Reshaping a minibinder for an archaeal nucleotidyltransferase domain

The surface this binder covers lies on an archaeal nucleotidyltransferase domain-containing protein. It consists of a helix displaying aromatic and aliphatic side chains, a neighboring loop and strand, and a scattering of charged residues. The binder is a 64-residue miniprotein that meets this surface with two helices.

Target sequence: MQKLSIALLKKKLPRYPHLSELEIFVMRIKKEDPEFIMLYGSLARGNYTQFSDIDVLCVFNQEFKTPRERFLKAYRCSDGLVQTKTYSLTEFQKNIENGNSFLLKIIAEGFILLSKIPDKKIKKWIELGKINSHIAYFAPY

Starting binder sequence: KELTPAQRERRRLFMLDAAHKVLDVVEAEAARRGLSTPGEDDRLYDYADAVLRAVHRADEGRFQ

Structure prediction before any mutation:
């Protein structure tokens, strides 16, 4: 897992013209007191174009009453180019530990923009999730 | 080109309004299917995400 500032990200992605949209999103979402913000997708992989969306994972130490509330928590901070995927901290931990392939992939490829979660803690969740993903392949349905 | 603060707020409100409309459709479909658990709802919200990406791309092309 790599931690990068917006300034360093601008240097890593010199051909992407819209990082100001990410910077504005981060300034807005900080006011919502997030636990974890991660850039993923083509920008994180380095295979972007000038037309690429900005994919961001957002985690809050909050339980959401409805999926609508969960989606809008982060999406209201976006001008549309930033596409959000949002979890509560409890759901984030549970899904990683259960071997959720989407989360394991994006955590491996992504850049941490903000985290209140200790690296050692996330690494333990990932280790269990890797074991459980192999069990899931062989589990009967 | 960079958007002015007013243009940014207008874009944000446009996409937020689109999100409400898409979520209304997704929630109606979830209710019709009897889905109330996060796992089932998440798949339907993946469709909402895809639709909102398309809406943004269509709007962005209009301003290029």
């Amino acid at each position: 897992m790599q931690k990068l500032s917006i300034a360093l990200l601008k240097k890593k992605l010199p051909r992407y013209p819209h990082l100001s949209e990410l910077e504005i999103f981060v300034m807005r979402i900080k006011k919502e007191d997030p636990e974890f913000i991660m850039l993923y997708g083509s920008l994180a992989r380095g295979n972007y174009t000038q037309f690429s969306d900005i994919d961001v994972l957002c985690v809050f130490n909050q339980e959401f009453k409805t999926p609508r509330e969960r989606f809008l928590k982060a999406y209201r901070c976006s001008d549309g180019l930033v596409q959000t995927k949002t979890y509560s901290l409890t759901e984030f931990q549970k899904n990683i530990e259960n071997g959720n392939s989407f989360l394991l992939k994006i955590i491996a490829e992504g850049f941490i923009l903000l985290s209140k979660i200790p690296d050692k803690k996330i690494k333990k969740w990932i280790e269990l999730g890797k074991i459980n993903s192999h069990i899931a392949y062989f589990a009967p349905y | 080109k960079e958007l002015t603060p007013a243009q940014r707020e207008r874009r944000r409100l446009f996409m937020l309004d689109a999100a409400h409309k898409v979520l209304d459709v997704v929630e109606a479909e979830a209710a019709r299917r009897g889905l109330s658990t996060p796992g089932e709802d998440d798949r339907l919200y993946d469709y909402a995400d895809a639709v909102l990406r398309a809406v943004h791309r269509a709007d962005e092309g209009r301003f290029q």

All structures and binding effects described here are predicted by computation, and none has been measured. Each candidate carries one or more swaps in the binder and is compared with the incumbent, the best design up to that point.

Binder D24, on helix 1, forms a salt bridge with target R68. What does D24N do to the interaction with the target?

Result: Nothing notable; the interaction is predicted to hold, and the starting design remains the incumbent. N24 hydrogen bonds to target R68, so a neutral polar partner appears to be enough here.

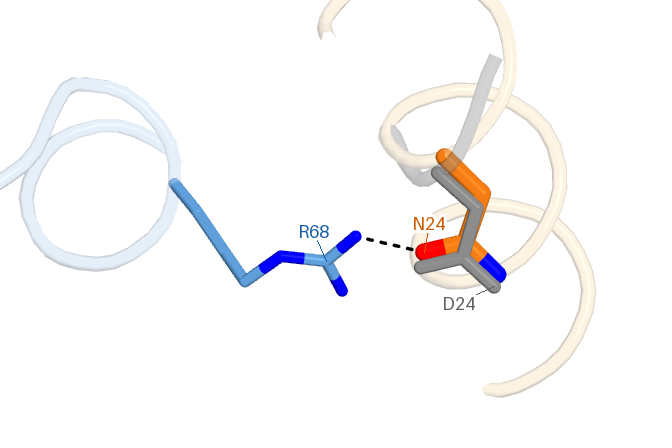
D24N beside target R68, with the old side chain in gray, the new one in orange and the target residue in blue. These views use one predicted model apiece and draw its polar contacts as dashes; only those that persist from model to model count as bonds in the text.

Binder R12 lies near target R28, rests against D79 and hydrogen bonds to the R76 backbone. Binder L23 nestles against target R68, F71 and L72, while binder D42 pairs with target R70. Is R12Y/L23E/D42Q likely to improve, impair or maintain binding?

Result: It is predicted to impair binding severely and is dropped. The candidate cannot be placed reliably on the target, so its contacts are unknown. Putting a charged glutamate against the hydrophobic target residues F71 and L72 is a plausible cause, but the effects of the three swaps cannot be separated.

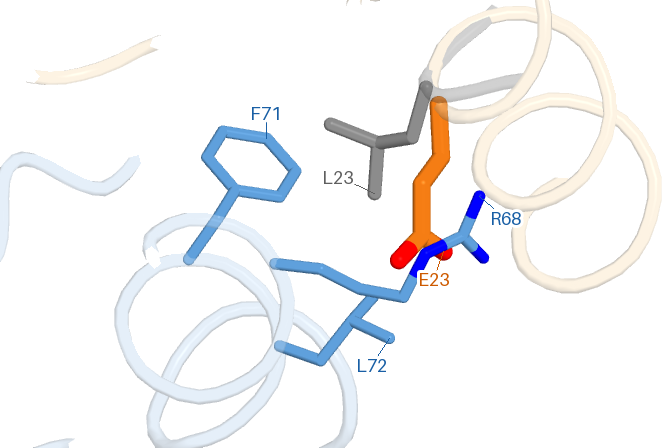
L23E with target R68, F71 and L72, the candidate overlaid on the earlier design's pose.

On helix 1, binder R11 leans against D79 in a target loop. Does R11F strengthen the binder's hold?

Result: No, predicted binding gets weaker, and the swap is set aside. F11 only grazes target D79. An aromatic ring is probably a poorer neighbor for this acidic residue than a flexible, positive side chain.

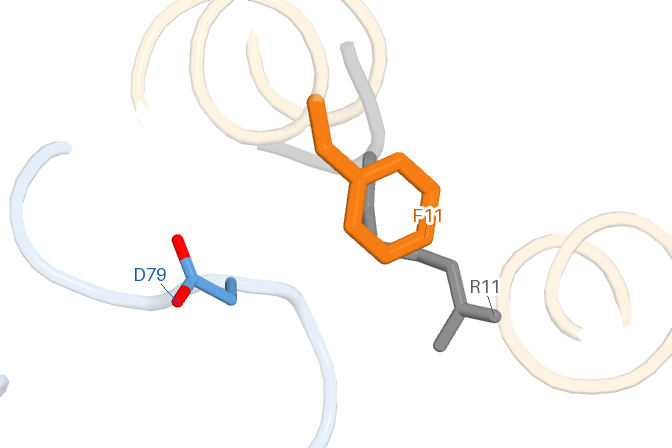
R11F next to target D79.

Binder D59, on helix 2, has no lasting contact with the target. Does the D59N candidate hold on as well as before?

Result: Yes, and it is predicted to hold even better, becoming the incumbent. N59 makes no lasting contact either, but binder R11 gains a salt bridge with target D79. Any benefit from removing the negative charge is presumably indirect.

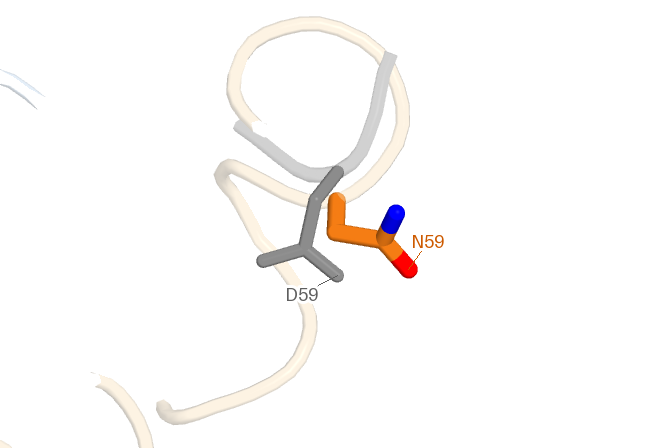
D59N, with no target residue near enough to draw.

Binder S36 sits in a loop and does not steadily touch the target. What impact does S36W have on binding strength?

Result: Predicted strength is essentially unaffected, and S36 stays. W36 also fails to engage the target. Elsewhere, binder R12 gains packing against target R76 and binder Y45 engages target R68, while salt bridges from binder R53 to target D55 and from binder R57 to target D53 disappear. These shifts may offset one another.

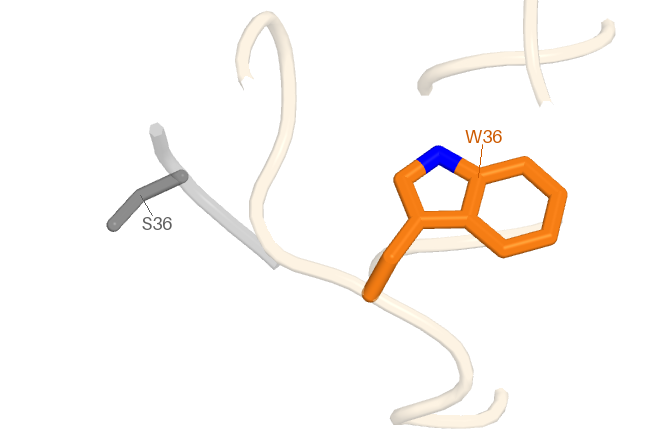
S36W, with the old binder overlaid on the new pose and no target residue near enough to draw.

Binder D41, on helix 2, makes no persistent target contact. Does D41L make the association less stable?

Result: No, the modelled association becomes more stable, and L41 is carried forward. The leucine only brushes target P67, but nearby binder Y45 now lies against target R68 and F71 and hydrogen bonds to the R68 backbone. Trading a charge for a hydrophobic group may help this part of the helix settle onto the target.

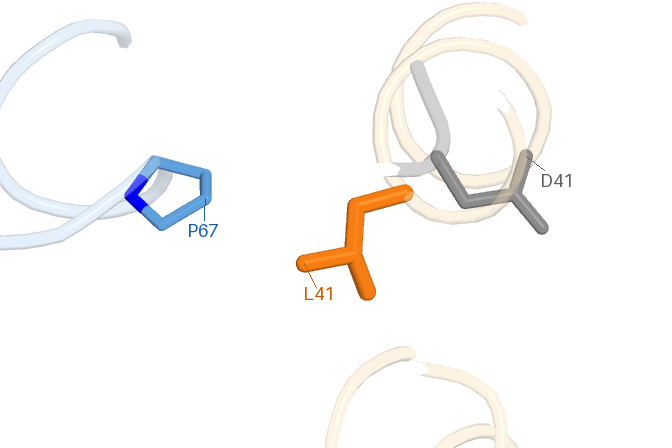
D41L near target P67.

Further along helix 2, binder D49 skims target F71, Q83 and T84. What does D49Y do to the interaction?

Result: The predicted interaction is much the same, so the incumbent stands. Y49 fits against target F71, Y75 and T84 and hydrogen bonds to T84, including its backbone. However, binder Y45 loses its contacts with target R68, so the new ring may simply trade one set of contacts for another.

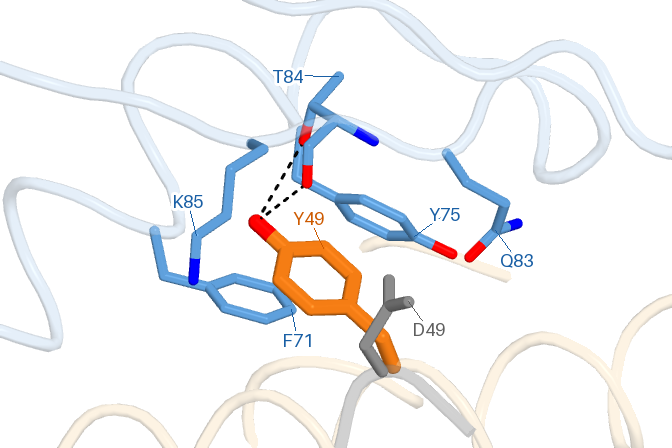
D49Y among target F71, Y75, Q83, T84 and K85.

Binder M15, on helix 1, lies across the target loop at D79 and G80. Should M15E improve, impair or maintain binding?

Result: It is expected to impair binding, and M15 stays. E15 touches the same residues, and binder R57 gains a hydrogen bond to the backbone of target F51. The likely cost is a negative charge placed against target D79, where methionine offers uncharged packing.

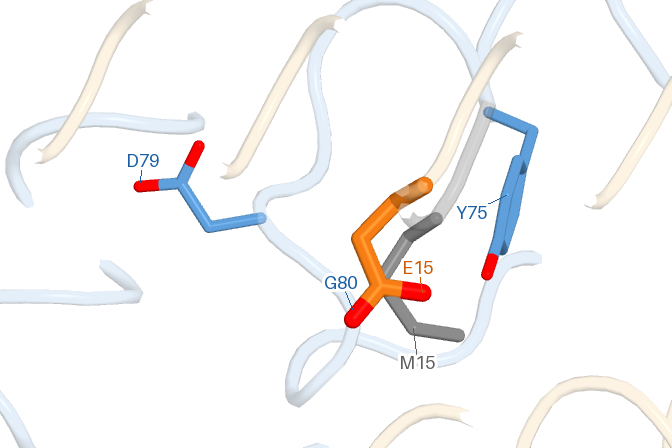
M15E with target Y75, D79 and G80.

Binder R53, on helix 2, forms salt bridges with the target's D53 and D55 and rests against its D53 and Q83. Does R53N strengthen the binder's grip?

Result: No, predicted binding stays roughly where it was, and the swap is not kept. N53 hydrogen bonds to the backbone of target G80, and binder D49 engages target F71, Q83 and T84, although binder Y45 loses its hydrogen bond to target R68. The new contacts may compensate for the missing salt bridges.

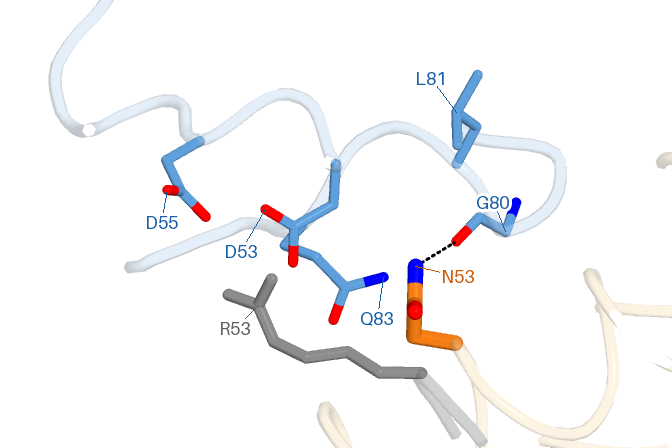
R53N with target D53, D55, G80, L81 and Q83.

In the incumbent, binder R11 forms salt bridges with target E21 and D79 and also leans on D79. Does the R11K candidate still hold the target as well?

Result: Yes, and the predicted hold is even better, making this the incumbent. K11 still rests against target D79 but forms neither salt bridge, so the contacts do not explain the gain. Unlike phenylalanine, lysine does preserve a positive charge beside this acidic patch.

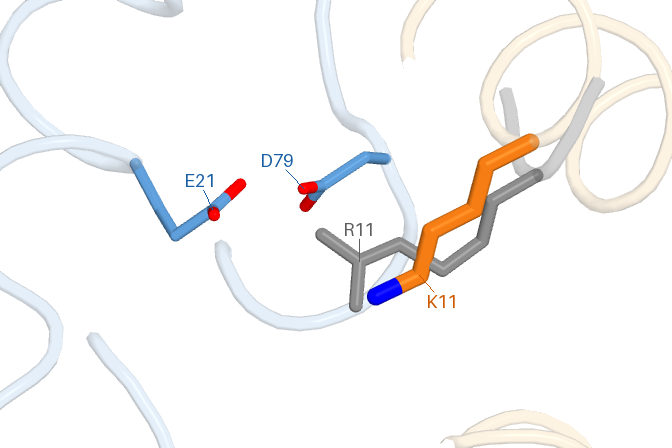
R11K beside target E21 and D79.

On the incumbent's helix 2, D42 and L44 have no steady partner on the target, and D49 only grazes target Q83. How does D42E/L44V/D49A affect binding strength?

Result: Computed binding strength increases, and all three swaps are carried forward. E42 lies against target K85, forms a salt bridge with it and hydrogen bonds to target Y87. V44 makes no lasting contact, A49 brushes target F71 and Q83, and binder Y45 loses its hydrogen bond to the target R68 backbone. Glutamate's longer reach is a plausible contributor, though no candidate tests it alone.

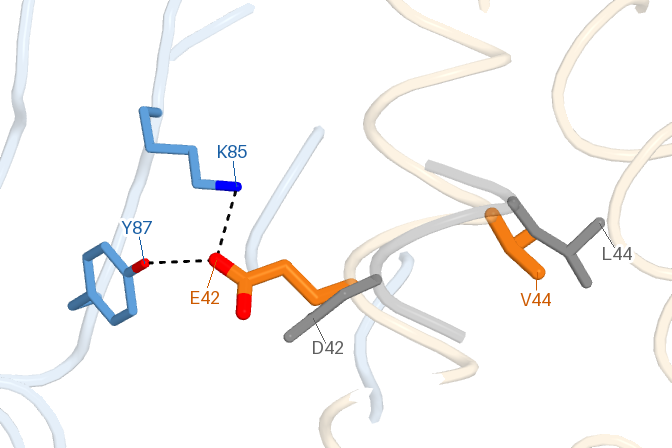
D42E and L44V with target K85 and Y87.

Also on helix 2, binder L52 sits against target F71 and Y75. Binder R53 touches target Q83 and pairs with target D53, while binder R57 skims target F51 and D53. Does L52G/R53L/R57A make the association less stable?

Result: Yes, the modelled association becomes far less stable, and the candidate is dropped. G52 scarcely reaches target Y75, L53 meets target D53 and L81 without a salt bridge, and A57 has no steady contact. Binder A49 gains packing against target F71. Glycine both removes a hydrophobic side chain and tends to destabilize helices, making it a likely contributor, but the other swaps may share the blame.

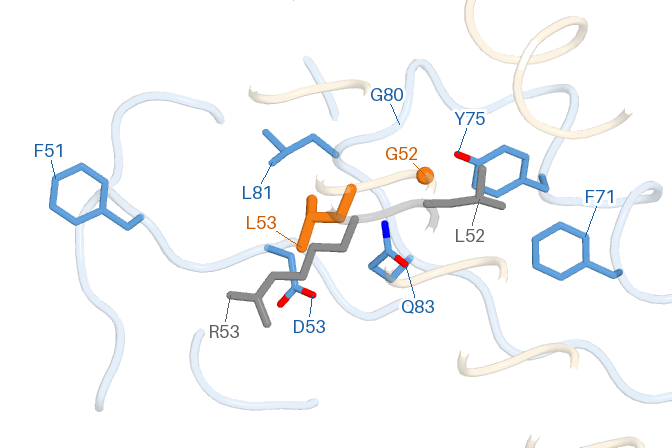
R53L and L52G with target F51, D53, F71, Y75, G80, L81 and Q83.

Binder A19, on helix 1, rests against target Y75. What does A19V do to the interaction?

Result: It loosens the predicted interaction greatly, so A19 stays. V19 touches target F71, L72 and Y75, and binder H20 and A49 gain contacts with target L72 and F71, respectively. Binder E42 loses its hydrogen bond to target Y87. These contacts hardly explain so large a loss; branched valine may crowd a tight space, and it suits a helix less well than alanine.

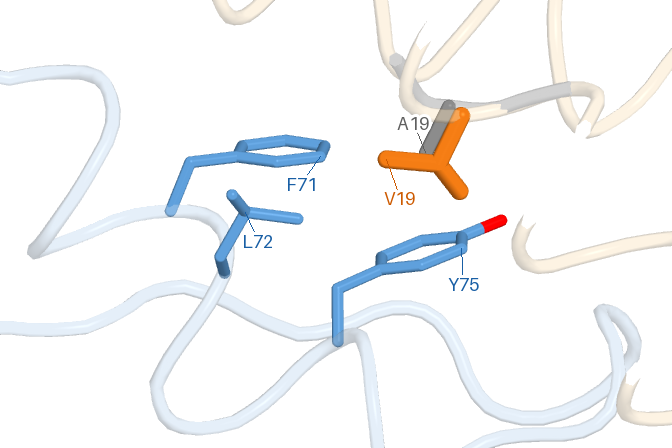
A19V against target F71, L72 and Y75.

Binder E2, in the loop at the start of the chain, lightly touches target S20. Is E2L likely to improve, impair or maintain binding?

Result: It is predicted to maintain binding, and the incumbent is unchanged. L2 touches target S20 just as lightly, which suggests that this peripheral position contributes little.

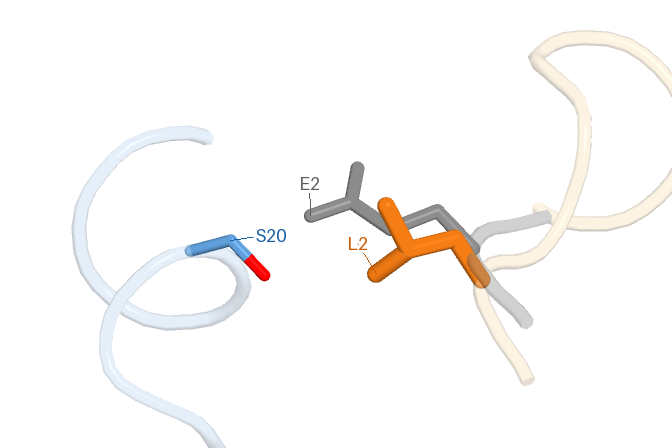
E2L near target S20.

Binder H20, on helix 1, hydrogen bonds to target R68 through both its backbone and its side chain. Does H20Y strengthen the hold on the target?

Result: No, computed binding stays about level, and H20 is retained. Y20 gives up those bonds and lies against target L72, perhaps exchanging polar contact for hydrophobic contact of similar value.

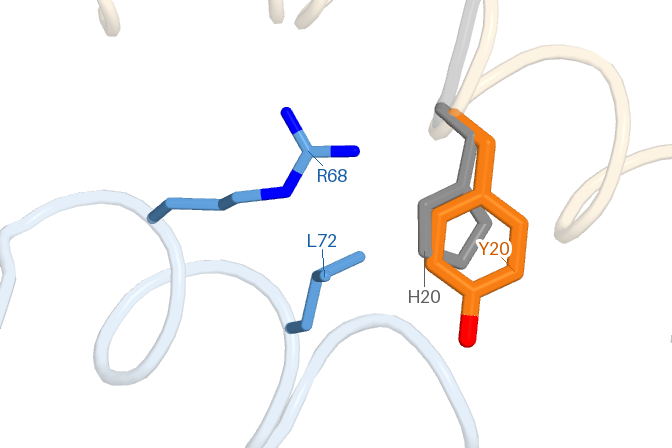
H20Y with target R68 and L72.

Binder R12, on helix 1, presses against target R28 despite their like charges and hydrogen bonds to the backbone of target R76. Does the R12D candidate hold on as well as before?

Result: No, it is predicted to hold less well and is set aside. D12 forms a salt bridge with target R28, and binder K11 gains one with target D79, but the bond to target R76 is gone. Arginine's reach and backbone hydrogen bond apparently matter more than matching charges.

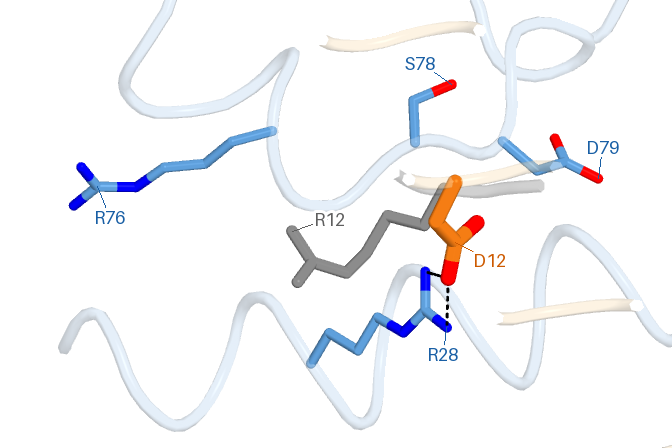
R12D with target R28, R76, S78 and D79.

Binder L52 meets the aromatic rings of target F71 and Y75. What impact does L52F have on binding strength?

Result: Predicted strength decreases sharply, and L52 stays. F52 touches the same two rings, but binder Y45 loses its packing against target F71. The larger, stiffer side chain probably disturbs a fit that suits leucine.

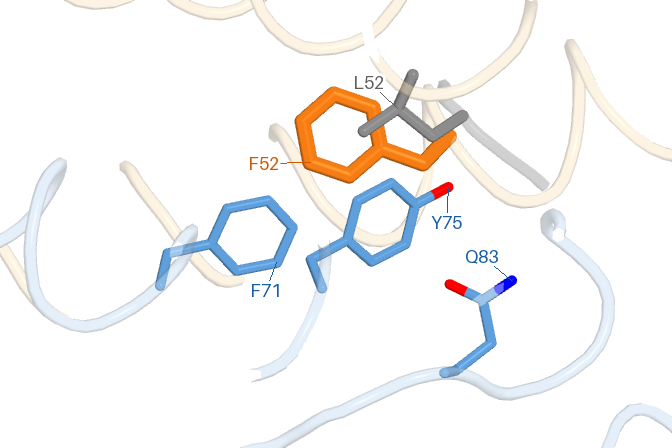
L52F with target F71, Y75 and Q83.

The best design overall carries R11K/D41L/D42E/L44V/D49A/D59N. It is predicted to bind far better than the starting design, and its interface is modelled with confidence.

Final binder sequence: KELTPAQRERKRLFMLDAAHKVLDVVEAEAARRGLSTPGELERVYDYAAAVLRAVHRANEGRFQ

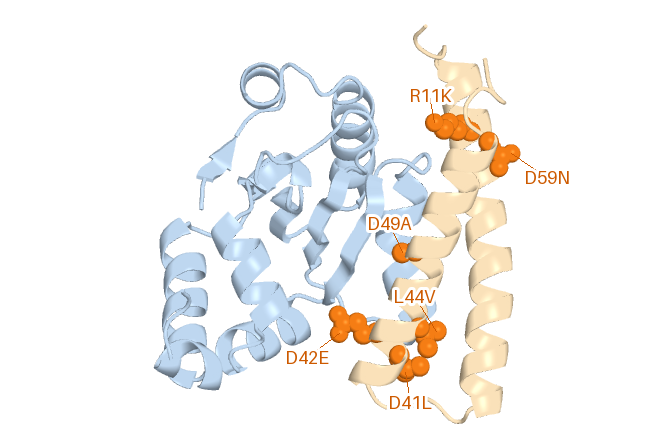
The whole final complex, with the target in pale blue, the binder in pale orange and side chains that differ from the start as orange spheres.

The predictions favor a closely fitted hydrophobic core over target F71, L72 and Y75, supplied by binder A19, L23, Y45 and L52. Size matters: alanine is strongly preferred to valine at 19, and leucine to phenylalanine at 52. Glutamate at 23 and glycine at 52 also look risky, although each appears only alongside other swaps.

Around the target loop at D79 and G80, the models favor uncharged methionine at binder position 15, lysine at 11 and a long arginine at 12, with binder R8 pairing with target E21 and D79. Acidic residues at binder positions 12 and 15, and phenylalanine at 11, are best avoided. Acids sit better opposite the target's R68, met by binder D24 and E27, and its K85, met by binder E42 and D46.

Leucine at binder position 41 and asparagine at 59 are favored over aspartate despite little or no direct contact, while positions 2, 20, 24, 36, 49 and 53 tolerate the single swaps tried. On this surface, added contacts and salt bridges do not by themselves promise stronger predicted binding, especially when they disturb the fit of the core.